Side-chain replacements in a minibinder against an XRE family transcriptional regulator

The target was a transcriptional regulator of the XRE family, possibly a single domain of it. Its site was almost entirely helical, offering nonpolar and aromatic side chains among many charged ones.

Target sequence: MNSKKLTAEELTEKQEKVKAWLHILDKIYGVKMNVFSKAIGIHNQNLHNFRKGKRGLTEEKTILLEKVIVLKYGRLLMLEDREYESISK

Starting binder: SEEEEEEIEMLKAELARVYLVLLKLEKRGKGDPEELKRMIKKAFKVYNSPEASPEELRRVIEEGREVIREALQ

This is the structural model for those sequences.
């Protein structure tokens, strides 16, 4: 139909990556999660429940959330990964 | 307890860092792909476990770091 079809496995992987990103931004960098819920048009509680594994997000909302995180924090998250690789040696 | 819950949240942040580096290494074709897949699955399972103890989280983090080091050498 359209190009947005992900397999269940692909969607799960993307959702786990996004949850990991959000947890780092929240706990390490102090970023407020309402930035993301507002940007993708969902209630704060729904984002909270998604992060805790209590509910899912649609494929459309998951893709949008990924894009918003990359747009706002992609450079930070790239640097975070490089720094962590260095510490892990 | 509140201290233990906070410790768990911080350890899960550390495990999230491990998980993301493992995904990046797998995508770049660094290291042994089967070992990376195994470690990614283990990190994913423990991260999402409501029963994971601080001790279990520490063990999985260290194991993930070993796999990262092996992939980068």
């Amino acid at each position: 139909m359209n190009s947005k079809k992900l397999t269940a496995e692909e969607l799960t992987e993307k959702q786990e990556k996004v949850k990991a990103w959000l947890h780092i931004l929240d706990k390490i960098y102090g970023v407020k999660m309402n930035v993301f819920s507002k940007a993708i048009g969902i209630h704060n509680q729904n984002l909270h429940n998604f992060r805790k594994g209590k509910r899912g997000l649609t494929e459309e909302k998951t893709i949008l959330l990924e894009k918003v995180i990359v747009l706002k924090y992609g450079r930070l998250l790239m640097l975070e990964d490089r720094e962590y690789e260095s510490i892990s040696k | 307890s509140e201290e233990e819950e906070e410790e768990i949240e911080m350890l899960k942040a550390e495990l999230a860092r491990v998980y993301l580096v493992l995904l990046k290494l797998e995508k770049r074709g660094k290291g042994d792909p089967e070992e990376l897949k195994r470690m990614i699955k283990k990190a994913f399972k423990v991260y999402n476990s409501p029963e994971a103890s601080p001790e279990e989280l520490r063990r999985v983090i260290e194991e993930g770091r070993e796999v990262i080091r092996e992939a980068l050498q």

The site comprised two stretches of the target, roughly Thr12 to Ile28 and Glu80 to Lys89, together with Lys52. The binder laid its first helix across both, flanked by its second and third. All structures and binding effects described here were computed, and none was measured. Each mutant was built on, and compared with, the best design so far, the incumbent.

R69I, in the binder's third helix, underperformed badly in silico. Arg69 had hydrogen-bonded to the backbone of target Ser88 and lain against Ser88 and Lys89. Isoleucine cannot donate that bond, a plausible cause, although the mutant could not be placed reliably on the target.

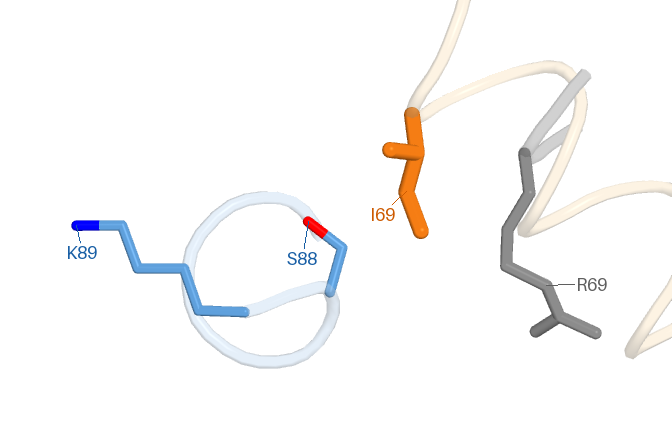
R69I near target Ser88 and Lys89, with the old side chain gray, the new one orange and target residues blue. Here and below, any dashes link polar atoms that lie close in one sampled model; only those that persist from model to model count as bonds in the text.

The triple replacement E14Q/L23V/R65K was far inferior by the score. Binder Glu14 and Arg65 had both hydrogen-bonded to target Tyr84, which Gln14 and Lys65 only grazed. Val23 lost the leucine's contact with target Lys17, and binder Leu72 left target Glu85. New hydrogen bonds to target His23 did not compensate, and no single replacement could be blamed.

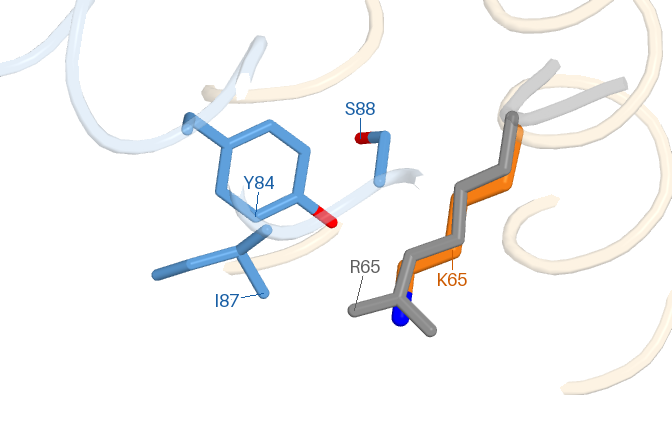
R65K with target Tyr84, Ile87 and Ser88.

A16M was predicted to destabilize the complex severely. Ala16, in the binder's first helix, had sat against target Ala20 and Ile24. The methionine mutant had no dependable binding mode, which suggested too little room for a long side chain.

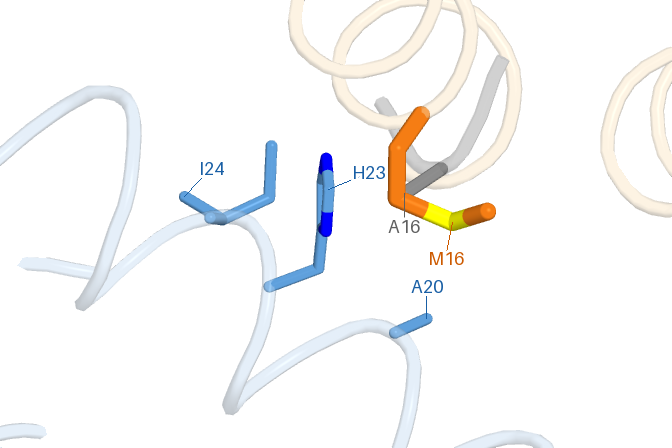
A16M with target Ala20, His23 and Ile24.

L20E, one helical turn along, was expected to hurt a great deal. Binder Leu20 had packed against target Lys17, Ala20 and Trp21. The mutant's position was uncertain, but trading that nonpolar contact for a partly buried carboxylate would probably be costly.

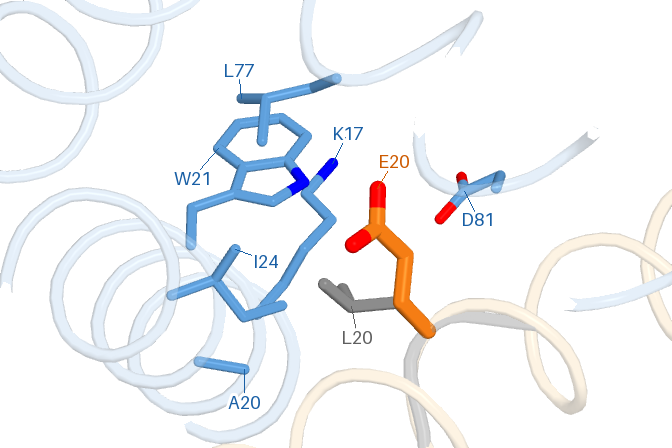
L20E laid onto the earlier design's pose, among target Lys17, Ala20, Trp21, Ile24 and Asp81.

E9D outperformed the starting design in silico. Binder Glu9 had made a backbone hydrogen bond to target His23, packed on Lys27 and formed a salt bridge with Lys52. Aspartate kept the first two contacts, added another hydrogen bond to His23 and paired with Lys27 in place of Lys52. Binder Glu6 and Met10 also engaged target Lys27, and binder Ala13 reached His23. The shorter acid seemed to seat this end of the helix more snugly, and the mutant became the incumbent.

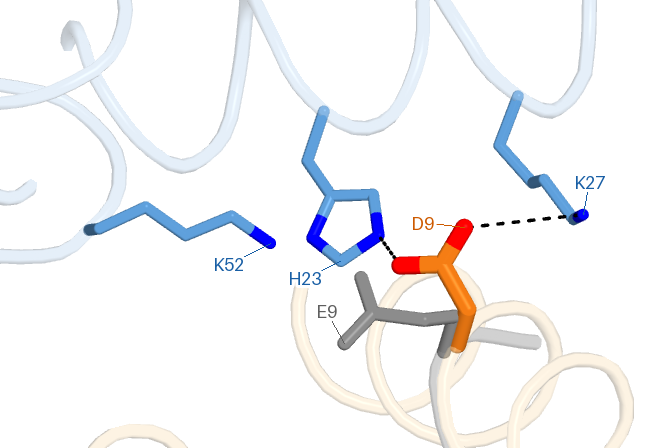
E9D with target His23, Lys27 and Lys52.

With K12L, the design was markedly inferior by the score. Binder Lys12 had only brushed target His23, and the leucine mutant yielded no trustworthy pose. So slight a contact did not explain so large a loss.

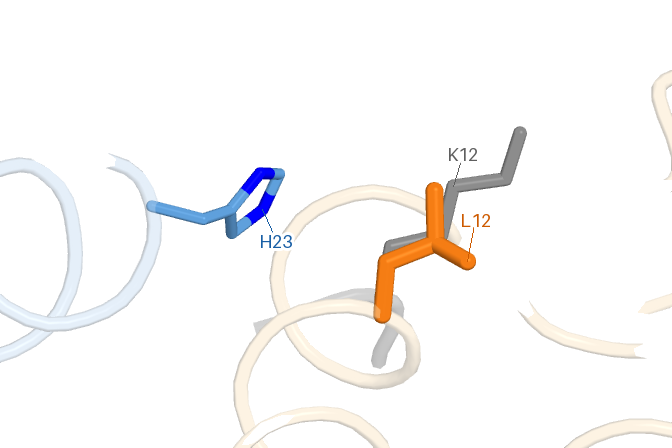
K12L beside target His23.

A16I underperformed heavily in silico. The alanine's close fit to target Ala20 and Ile24 gave way to an uncertain placement of the binder. Branched isoleucine had now fared like flexible methionine, so size was the likely problem in both.

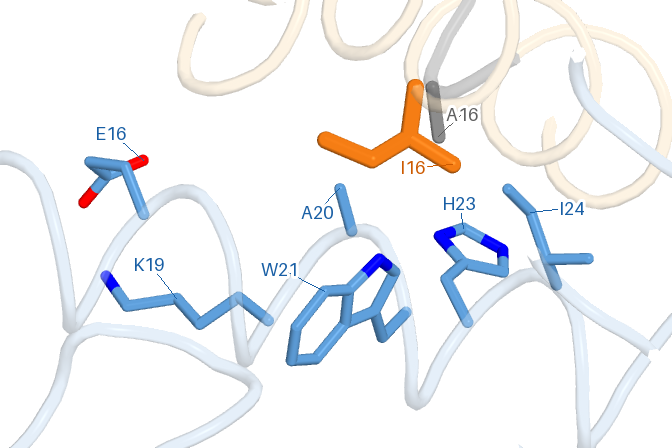
A16I laid onto the earlier design's pose, near target Ala20, His23 and Ile24.

Y47L, in the binder's second helix, was predicted to be strongly destabilizing. Tyr47 had both packed on and hydrogen-bonded to target His23. Leucine has neither the ring nor the hydroxyl, and without a credible model of the complex their contributions could not be separated.

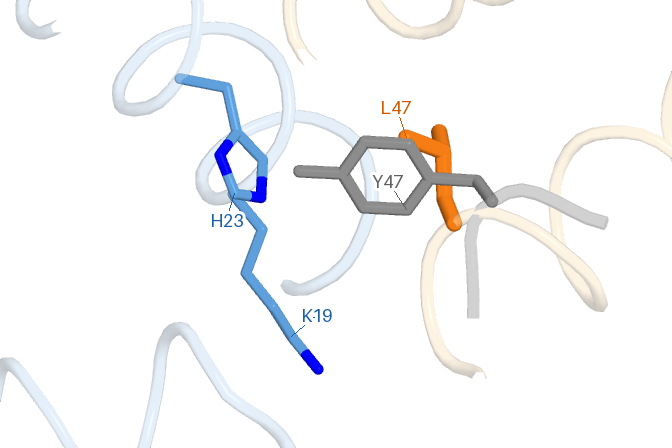
Y47L with target Lys19 and His23.

R17F was expected to do considerable harm. Binder Arg17 had linked the two halves of the site, packing on target Ile24, Ile28 and Tyr84 while forming a salt bridge with Glu80. Phenylalanine, which left the pose unresolved, could supply nonpolar surface but presumably could not replace a flexible chain with a charged tip.

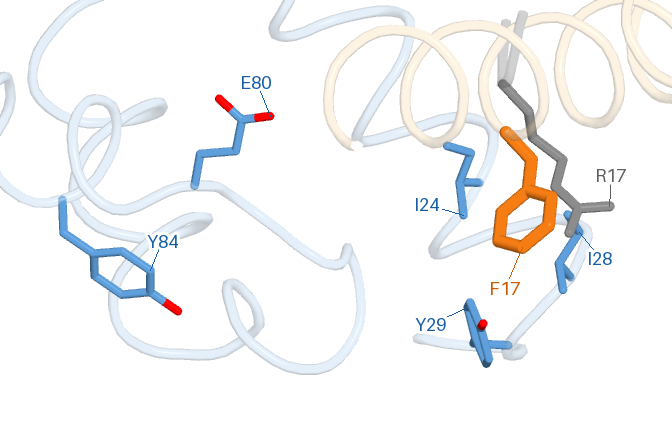
R17F among target Ile24, Ile28, Tyr29, Glu80 and Tyr84.

V18A was superior to the incumbent by the score. Like the valine, binder Ala18 packed on target Tyr84, but the third helix now made additional contacts: Arg65 with target Ser88, Ile68 with Tyr84 and Leu72 with Lys89. Removing two methyl groups may have let that helix settle closer. Ala18 was carried forward alongside Asp9.

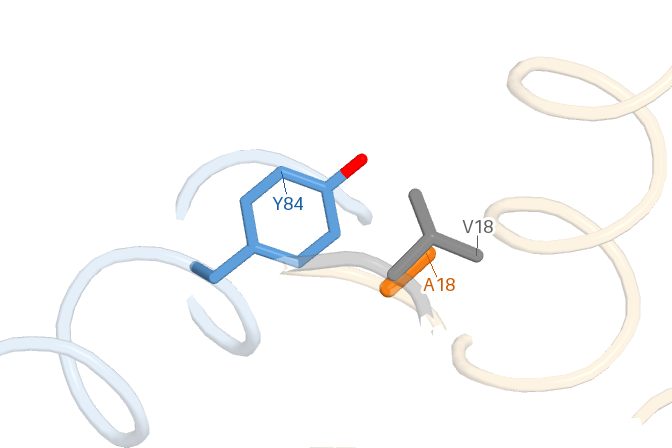
V18A against target Tyr84.

L23M/E26K/R28E, toward the end of the binder's first helix, was predicted to stabilize the complex. Leu23 by then had no persistent target contact, whereas Met23 reached target Glu13. Binder position 26 stayed clear of the target with either residue. Glu28 gave up the arginine's salt bridge to target Glu85, and binder Lys24 lost a contact with target Asp81. The methionine's reach may have helped, but the benefit could not be assigned to one replacement. All three entered the incumbent.

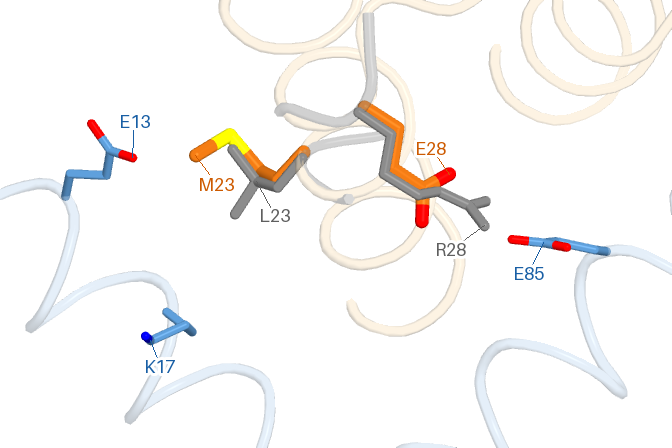
L23M and R28E with target Glu13, Lys17 and Glu85.

Y19I performed on a par with the incumbent in silico and was not kept. Binder Tyr19 had rested on target Glu16, while isoleucine made no lasting contact. Other contacts shifted: binder Leu20 moved from target Lys17 toward Ile24, and binder Asp9 lost a salt bridge to target Lys52 that had reappeared in the incumbent. The ring's packing was apparently dispensable.

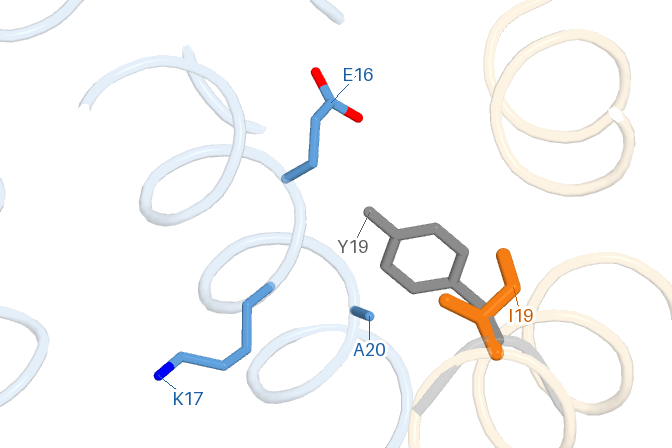
Y19I near target Glu16, Lys17 and Ala20.

Y19K was expected neither to help nor to hurt. The new lysine replaced the ring's packing with a salt bridge to target Glu16. An ion pair open to water often gains little over its solvated partners, which may explain the tie. The binder retained Tyr19.

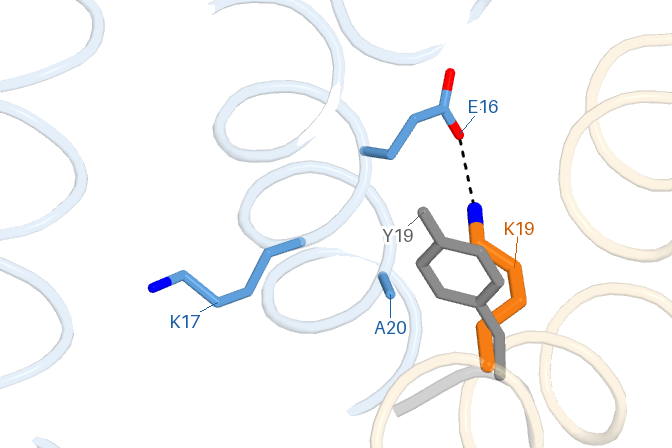
Y19K near target Glu16, Lys17 and Ala20.

For L20Y, the prediction was a sharp destabilization of the complex. The leucine's packing on target Lys17, Ala20 and Trp21 was succeeded by no well-defined arrangement. A rigid ring with a polar tip was probably a poor match for that space.

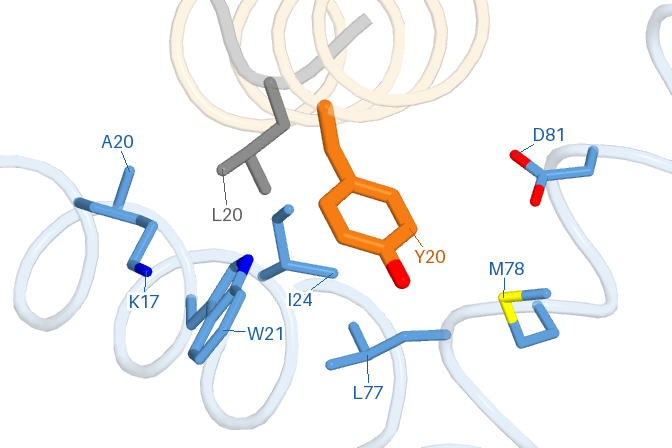
L20Y among target Lys17, Ala20, Trp21, Ile24, Met78 and Asp81.

L20R fell far below the incumbent by the score. The arginine packed on target Trp21, Ile24 and Asp81 and formed a salt bridge with Asp81, but abandoned Lys17 and Ala20, while binder Met23 lost target Glu13. Taken with glutamate and tyrosine, this implied that the position needed leucine's compact nonpolar shape, for which an ion pair was no substitute.

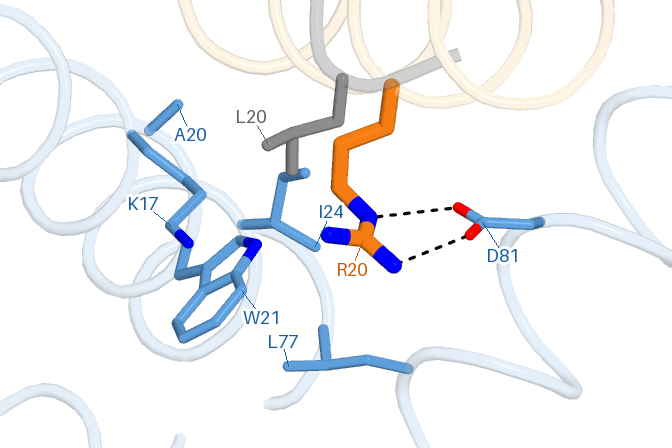
L20R among target Lys17, Ala20, Trp21, Ile24 and Asp81.

E14K/R17I/R65K underperformed by a wide margin in silico. The replacements removed binder Glu14, which hydrogen-bonded to target Tyr84; Arg17, which paired with target Glu80; and Arg65, which now packed on target Tyr84, Ile87 and Ser88 and hydrogen-bonded to the Ile87 backbone. No reliable pose emerged. Losing Arg17 might have sufficed, given R17F, but the three effects were confounded.

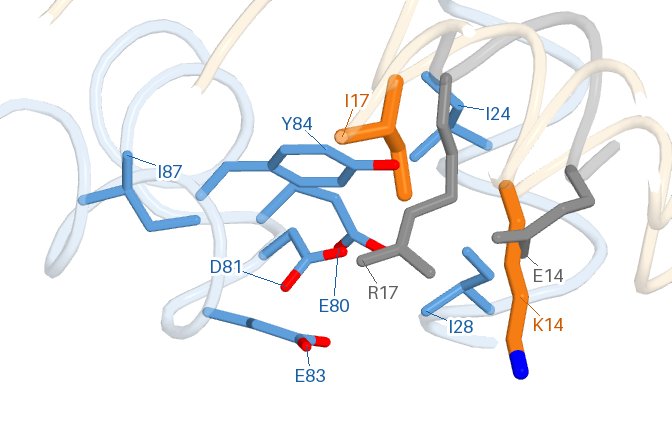
R17I and E14K with target Ile24, Ile28, Glu80, Glu83 and Tyr84.

E14T was predicted to leave the stability of the complex essentially unchanged, and the incumbent stood. Threonine still packed on target Tyr84 but lacked the glutamate's hydrogen bond, while binder Arg17 added packing on target Glu80. That hydrogen bond therefore seemed optional, and its loss alone was unlikely to explain the two triple mutants altered at this position.

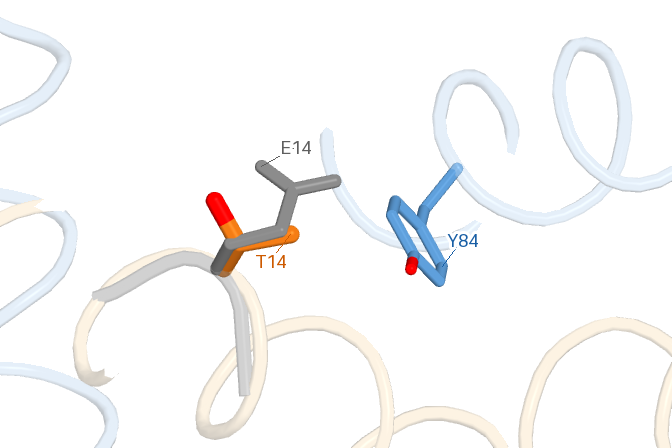
E14T against target Tyr84.

The best design overall was E9D/V18A/L23M/E26K/R28E, which far outperformed the start in silico and had a confidently predicted interface.

Final binder: SEEEEEEIDMLKAELARAYLVLMKLKKEGKGDPEELKRMIKKAFKVYNSPEASPEELRRVIEEGREVIREALQ

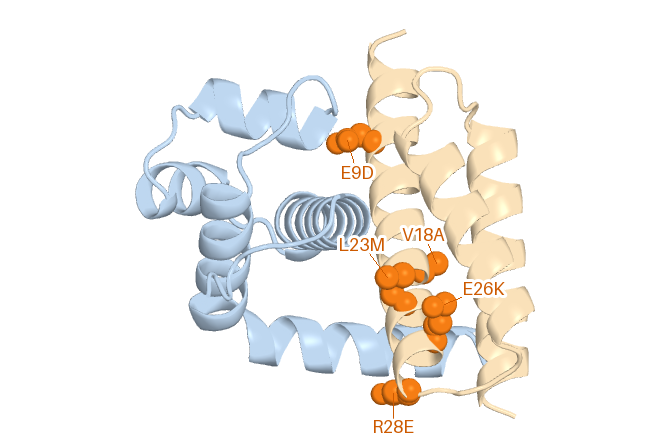
The whole final complex, with the target pale blue, the binder pale orange and the side chains that differ from the start as orange spheres.

For this target, the predictions favored a closely fitted first helix in the binder: alanine at 16 against target Ala20 and Ile24, leucine at 20 against Trp21, arginine at 17 reaching Glu80, and alanine rather than valine at 18 against Tyr84. Around target His23 and Lys27, they favored a short acid at binder position 9 and tyrosine at 47. On the third helix they favored Arg69 at the backbone of target Ser88, and probably Arg65, although it was only replaced in combination. Lys12 was worth keeping for unclear reasons, and Met23, Lys26 and Glu28 were supported only as a set. Binder position 19 tolerated isoleucine or lysine, and position 14 threonine. The changes to avoid, by these predictions, were bulk at 16, charge or an aromatic ring at 20, and purely nonpolar replacements for Lys12, Arg17, Tyr47 or Arg69.